Scientist: The target is a DUF1841 domain-containing protein from Myxococcota: MTIKDYDVANPPSPEDWLAMDEGARIEAVREAHERTRSPTGQNAIAHATIHVIVESRLAEGHTAVVSAYDRFRAAGIDRHTTIHALASVVTRHIMAVLEQQAAFDQDAADRDFETLDPAAFRRKR

The starting minibinder is: SLLRRYFTPEDLREIRAGLAEIRRYLDDPAARERGEPPPLSPRVRELLKRAVLKGLFEFVPGGEEKLAAYMAAEAAAQ

A model of the two together, with the target as the first chain:
């Protein structure tokens, strides 16, 4: 699978993902999102970076992230929404780091992954 | 407030570098175990706060509407 083929619904294998350069991962995600995004493109870098963090944690087998992912998928949440829900947890903890000049609290983030509620992310319509 | 909707080319370079630094920091458990924050300048921290804040709204249901409301309120406060 090539970088130009990235599709959030049909991602590359963990091995193929982890073999890609990080910049290539970010660009592939940016390009996939540009087709559906508004022209404020300046937010796309942060969005793509956090999206990549989640995909990379899944590919690495990070227990709390994988468990939350599986729980969302079992609840019938589409993959893109699932990735965004996981990204929301990462984003909140990055914001805390930036606002407080504090270390990233992985234990707190993992607890938030474990309690993330699929029902809150179910799309209406 | 149009200036707040657009990052300059310099801002975008700094945001990209800052996000890469956040990524490296998140991959380094030793720094986090020592309680160290990521090594970001005050200017880069403020740029990242704004860039990441917009991303926060984009990840949740109804977030596009919430972001639009936030941006409108921010523009009005200018």
């Amino acid at each position: 699978m090539t970088i130009k083929d990235y599709d959030v619904a049909n991602p590359p294998s963990p091995e193929d993902w982890l073999a890609m350069d990080e910049g290539a991962r970010i660009e592939a995600v940016r390009e996939a999102h540009e087709r559906t995004r508004s022209p404020t493109g300046q937010n796309a870098i942060a969005h793509a970076t956090i999206h990549v963090i989640v995909e990379s944690r899944l590919a690495e087998g990070h227990t709390a992230v994988v468990s939350a992912y599986d729980r969302f998928r079992a609840a019938g949440i589409d993959r893109h929404t699932t990735i965004h829900a996981l990204a929301s947890v990462v984003t909140r903890h990055i914001m805390a780091v930036l606002e407080q000049q504090a270390a990233f609290d992985q234990d707190a983030a993992d607890r938030d992954f474990e309690t993330l509620d699929p029902a809150a992310f179910r799309r209406k319509r | 407030s149009l200036l707040r909707r657009y990052f300059t080319p310099e801002d975008l370079r700094e945001i990209r570098a800052g996000l890469a630094e956040i990524r490296r920091y998140l991959d380094d458990p030793a720094a986090r175990e020592r309680g160290e924050p990521p090594p970001l300048s005050p200017r880069v921290r403020e740029l990242l706060k704004r860039a990441v804040l917009k991303g926060l709204f984009e990840f949740v249901p109804g977030g596009e509407e919430k972001l639009a409301a936030y941006m409108a309120a921010e523009a009005a406060a200018q």

Colleague: All structures and binding changes here are computed predictions, not measurements.

Scientist: The first step is G35A, at a binder loop glycine that grazes target A103. What happens?

Colleague: It scores below the starting design, which remains the parent. Alanine still only grazes A103, while binder R32 loses target F104 and binder V52 loses target I94 and L98. The loop may need glycine's flexibility.

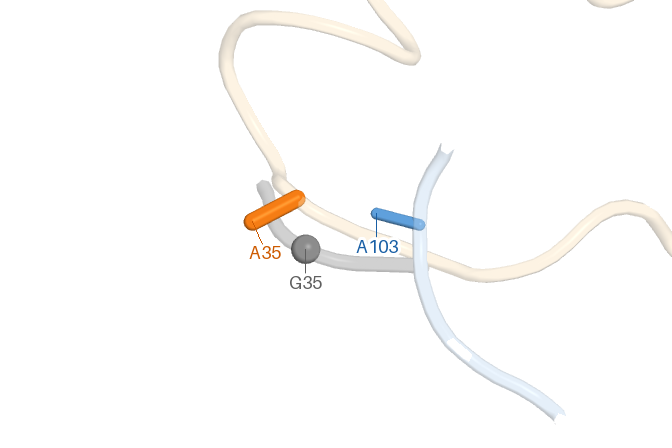
G35A beside target A103, with the old residue gray, the new one orange and the target blue. Throughout, dashed lines are the polar contacts of just the one model drawn; the text counts only contacts that most of the models share.

Scientist: What about P37L with K54T? The loop proline rests against target Q101 and A102, while the helix 3 lysine has no steady partner.

Colleague: Predicted affinity increases, and this becomes the parent. Leucine keeps the proline's partners, and threonine lies against target Q42, their backbones hydrogen bonding. That bond may help, though neither mutation is tested alone.

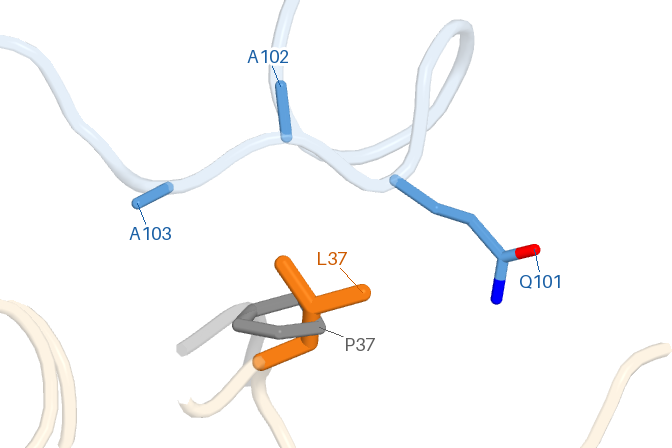
P37L with target Q101, A102 and A103.

Scientist: In helix 1, binder L12 touches target I45 and binder I22 touches target I94. How do L12I and I22V fare?

Colleague: They score level with the parent, so neither is kept. Valine still reaches I94, while the new isoleucine loses I45, suggesting that the I45 contact from this position is dispensable.

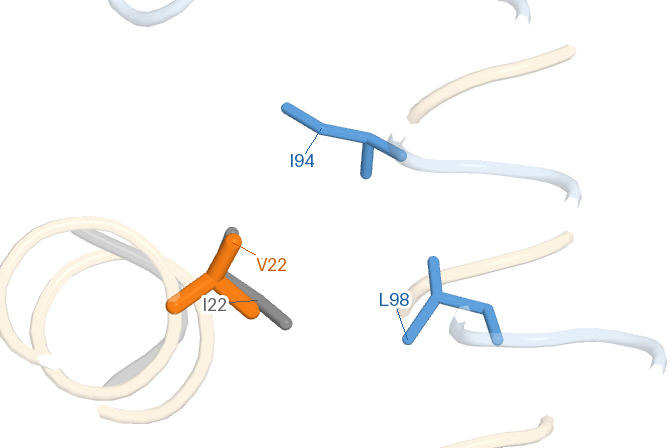
I22V with target I94 and L98.

Scientist: And L3F with I15E? The leucine only brushes target Q42, and the isoleucine target N43.

Colleague: The calculation disfavors the pair. Phenylalanine settles against Q42 and glutamate hydrogen bonds to N43, but binder L12 loses target I45 and binder V60 loses target S88. The new contacts may not repay putting a charge at a hydrophobic position.

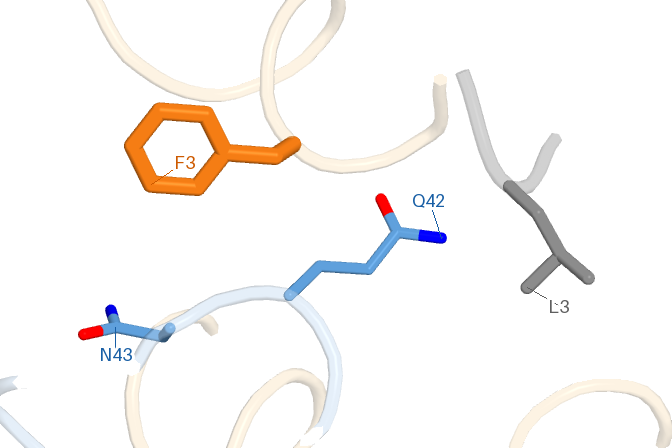
L3F near target Q42 and N43, with the old binder overlaid on the new pose.

Scientist: Suppose I15V, again beside target N43, comes with K49R, whose helix 3 lysine lies along target M95, L98 and E99.

Colleague: That is a poorer predicted binder. Valine still brushes N43, and arginine keeps M95 and E99 but loses L98. Poorer packing there is plausible, though either mutation could be responsible.

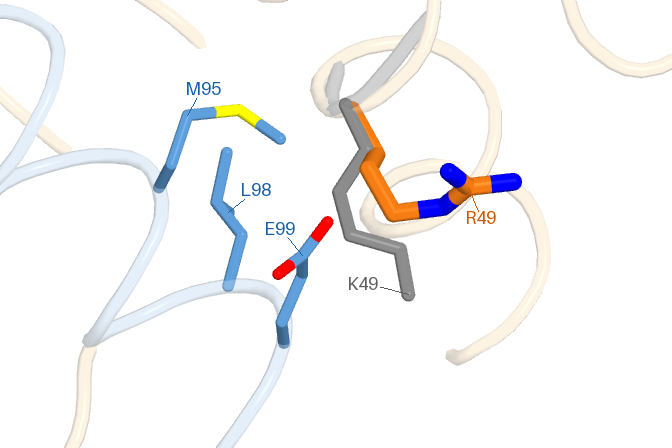
K49R with target M95, L98 and E99.

Scientist: What if K49R is paired with L26E instead? That helix 1 leucine sits against target I94 and F104.

Colleague: It scores far below the parent, and no reliable bound arrangement emerges to show new contacts. A carboxylate probably suits those hydrophobic neighbors badly, but the arginine may contribute.

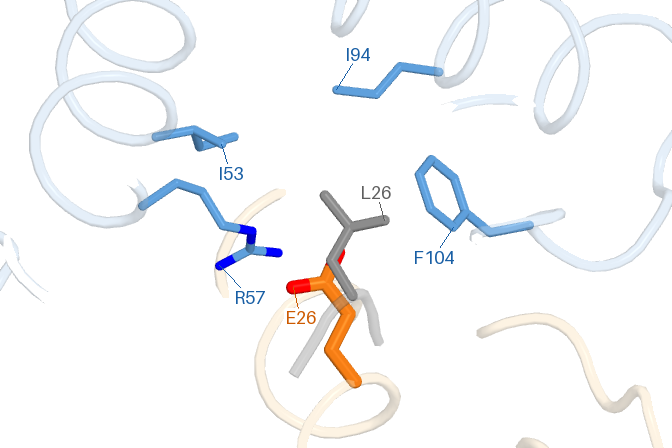
L26E overlaid on the parent's pose, with target I53, R57, I94 and F104.

Scientist: The next step combines P29A and G55A. The helix 2 proline has no lasting target contact, and the helix 3 glycine's backbone hydrogen bonds to target H47.

Colleague: This is a better predicted binder, and both mutations carry forward. Binder A29 stays clear of the target, while binder A55 meets target A46 and binder E58 gains a hydrogen bond to H47. The methyl at 55 may fill a small space and steady the helix, though the credit cannot be divided.

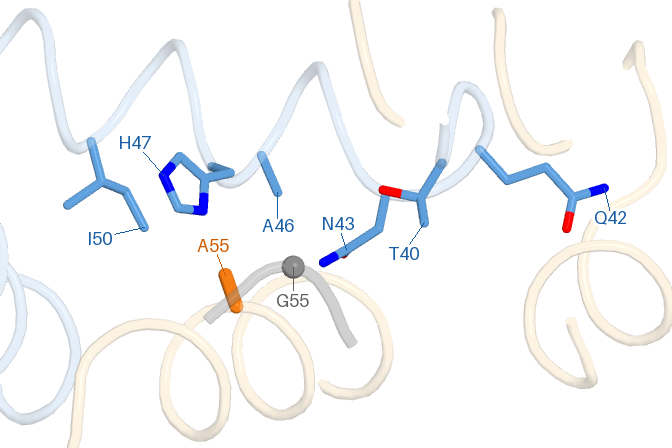
G55A with target T40, Q42, N43, A46, H47 and I50.

Scientist: How about L53F with F59E? The leucine touches target M95, and the phenylalanine nestles among target H47, I50, H84, A87 and S88.

Colleague: Predicted affinity decreases. Binder F53 keeps M95, but glutamate retains only H84 from the pocket. Losing the ring's packing is the likelier cause, although this step cannot isolate it.

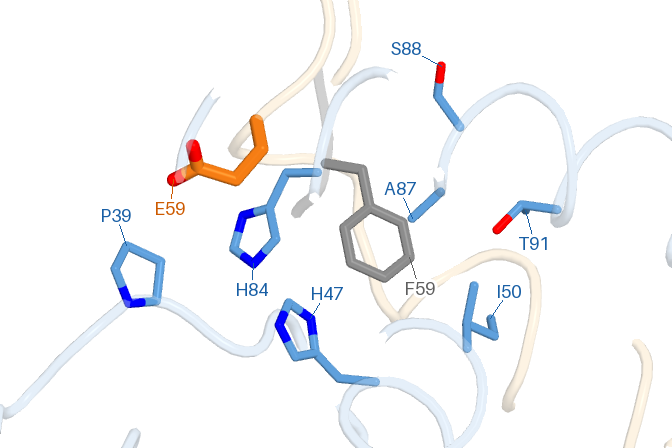
F59E with target H47, I50, H84, A87 and S88.

Scientist: And L26A with K49N? The leucine contacts target I94 and F104, and the lysine target M95, L98 and E99.

Colleague: The pair is strongly disfavored by the calculation, which cannot place the binder with confidence. Shortening both side chains presumably removes too much packing.

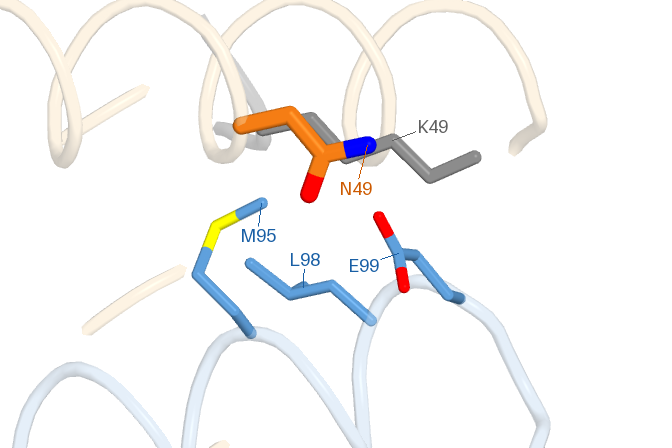
K49N overlaid on the parent's pose, with target M95, L98 and E99.

Scientist: Binder R23, in helix 1, forms a salt bridge with target E22 and touches target I26 and T49. What does R23M do?

Colleague: Predicted affinity is essentially unchanged, so arginine stays. Methionine keeps those neighbors and adds target I53, perhaps offsetting the lost salt bridge with hydrophobic contact.

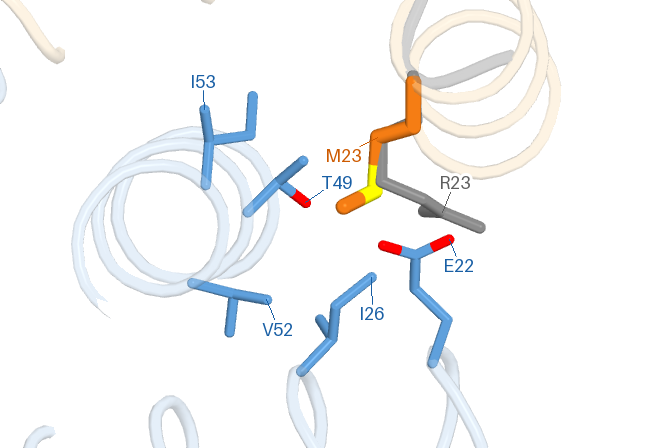
R23M with target E22, I26, T49, V52 and I53.

Scientist: Take R16L with E58S. The arginine leans on target I45 near the similarly charged target R30, and the glutamate hydrogen bonds to target H47.

Colleague: It scores about even, and the parent stands. Leucine removes the repulsion but scarcely reaches I45, so those effects may cancel. Serine preserves a hydrogen bond to H47 and touches target T40.

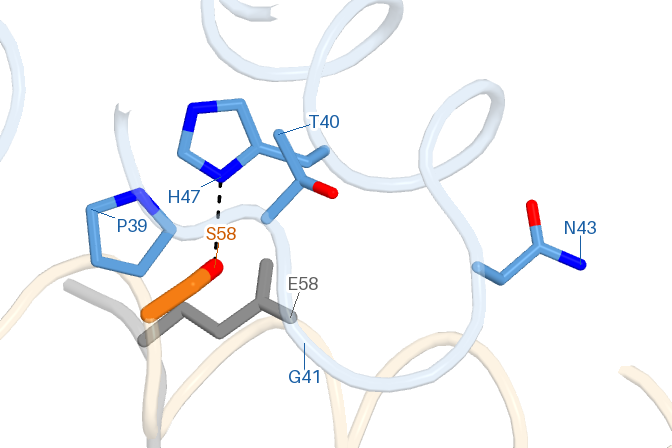
E58S with target P39, T40, G41, N43 and H47.

Scientist: What about L26Y alone, at the leucine facing target I94 and F104?

Colleague: Predicted affinity decreases sharply. Tyrosine keeps both partners, and although binder R45 loses its packing against target L98, the contacts hardly explain so large a drop. Together with the glutamate and alanine variants, this suggests a site that needs leucine's size and nonpolar character.

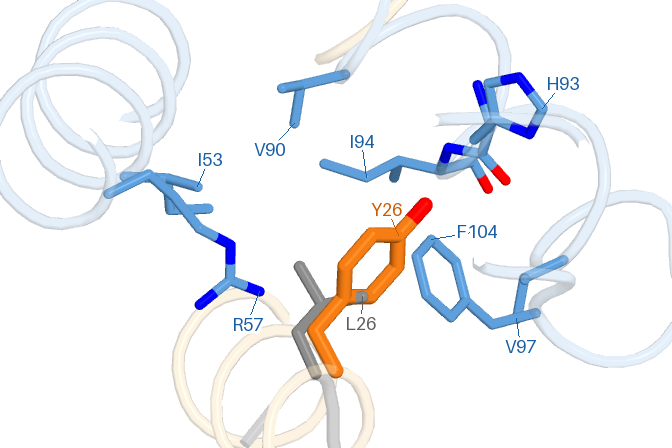
L26Y with target I53, R57, V90, H93, I94, V97 and F104.

Scientist: And F59Q alone, replacing the ring among target H47, I50, H84, A87 and S88?

Colleague: It is a much poorer predicted binder. Glutamine only skims H47 and H84. As with glutamate, a flexible polar side chain seems unable to fill this pocket.

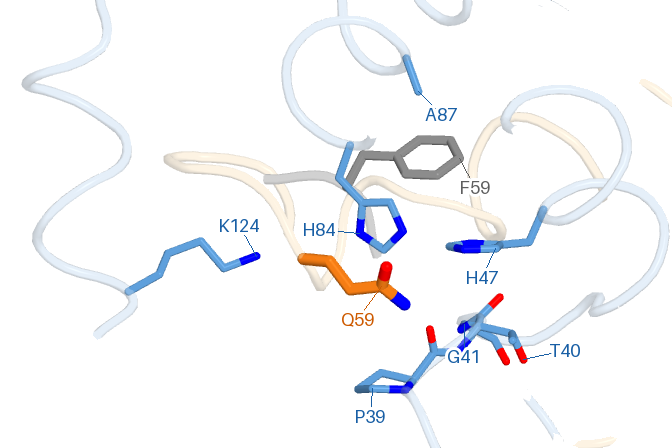
F59Q with target P39, H47, H84 and A87.

Scientist: Binder L56, in helix 3, rests on target S88 and T91. How does L56S fare?

Colleague: The calculation favors it, making it the parent. Serine keeps T91, binder A51 meets target N43, and binder T54 regains the backbone bond to target Q42 that lapsed with P29A and G55A. Binder R45 and V52 lose target L98 and I94, respectively. A smaller side chain may let the helix settle toward the target's Q42 loop.

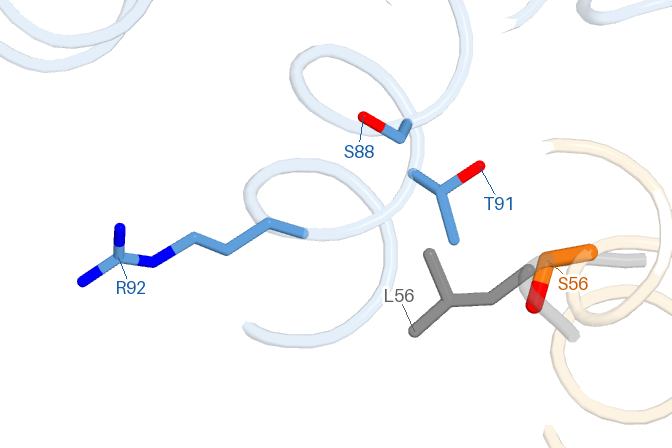
L56S with target S88, T91 and R92.

Scientist: What follows from T54L, given that threonine's packing and backbone bond with target Q42?

Colleague: It scores below the parent. Leucine loses both interactions and merely brushes target N43, while binder L67 and M71 lose target G41 and Q42. Like the original lysine, it may be too long to sit snugly against this loop.

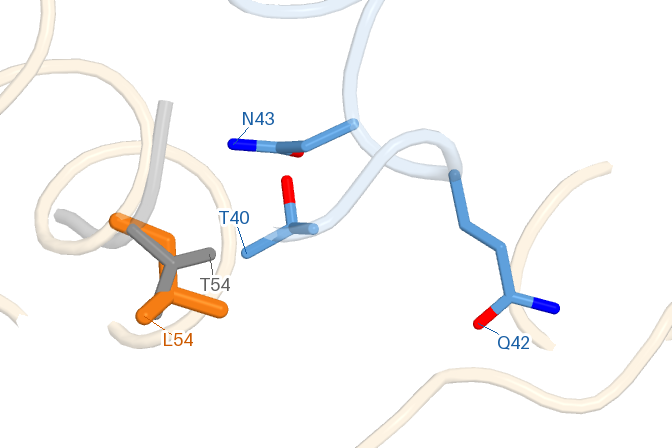
T54L with target T40, Q42 and N43.

Scientist: And I15R with L48F? The isoleucine grazes target N43, and the helix 3 leucine meets target L98.

Colleague: Predicted affinity decreases greatly. Arginine finds no steady partner, phenylalanine keeps L98, binder Y6 and F7 lose target Q42, and binder R16 loses target I45. Isoleucine may support the binder's own fold, but it is never mutated alone.

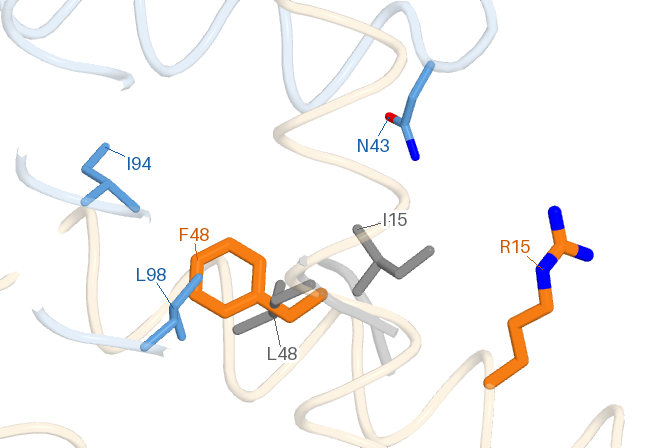
L48F and I15R with target N43, I94 and L98.

Scientist: Which design comes out best?

Colleague: The one carrying P29A, P37L, K54T, G55A and L56S, which scores far above the start and has a confidently predicted interface: SLLRRYFTPEDLREIRAGLAEIRRYLDDAAARERGELPPLSPRVRELLKRAVLTASFEFVPGGEEKLAAYMAAEAAAQ

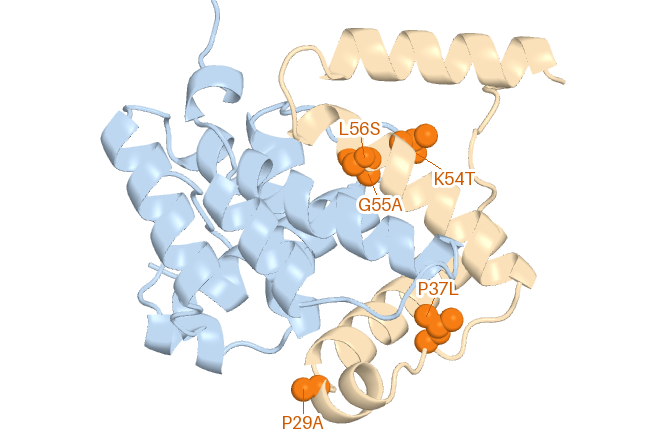
The final complex, with the target pale blue, the binder pale orange and the mutated side chains as orange spheres.

Scientist: So what does this target want from a binder?

Colleague: The predictions favor well-fitted hydrophobic anchors: binder F59 in the pocket around target H47, I50 and H84, and binder L26 against target I94 and F104. They also favor compact helix 3 residues, with binder T54 at target Q42, binder A55 at target A46 and H47, and binder S56 at target T91, though only serine's gain is shown in isolation.

Binder position 23 accepts arginine or methionine, and positions 12, 16, 22 and 58 tolerate the paired changes tried. The predictions favor keeping binder G35 and, less certainly, binder I15, plus L48 and K49 facing target L98. They argue against polar replacements at binder position 59, leucine's bulk at 54 or 56, and tyrosine at 26, where charge or a tiny side chain is probably best avoided too.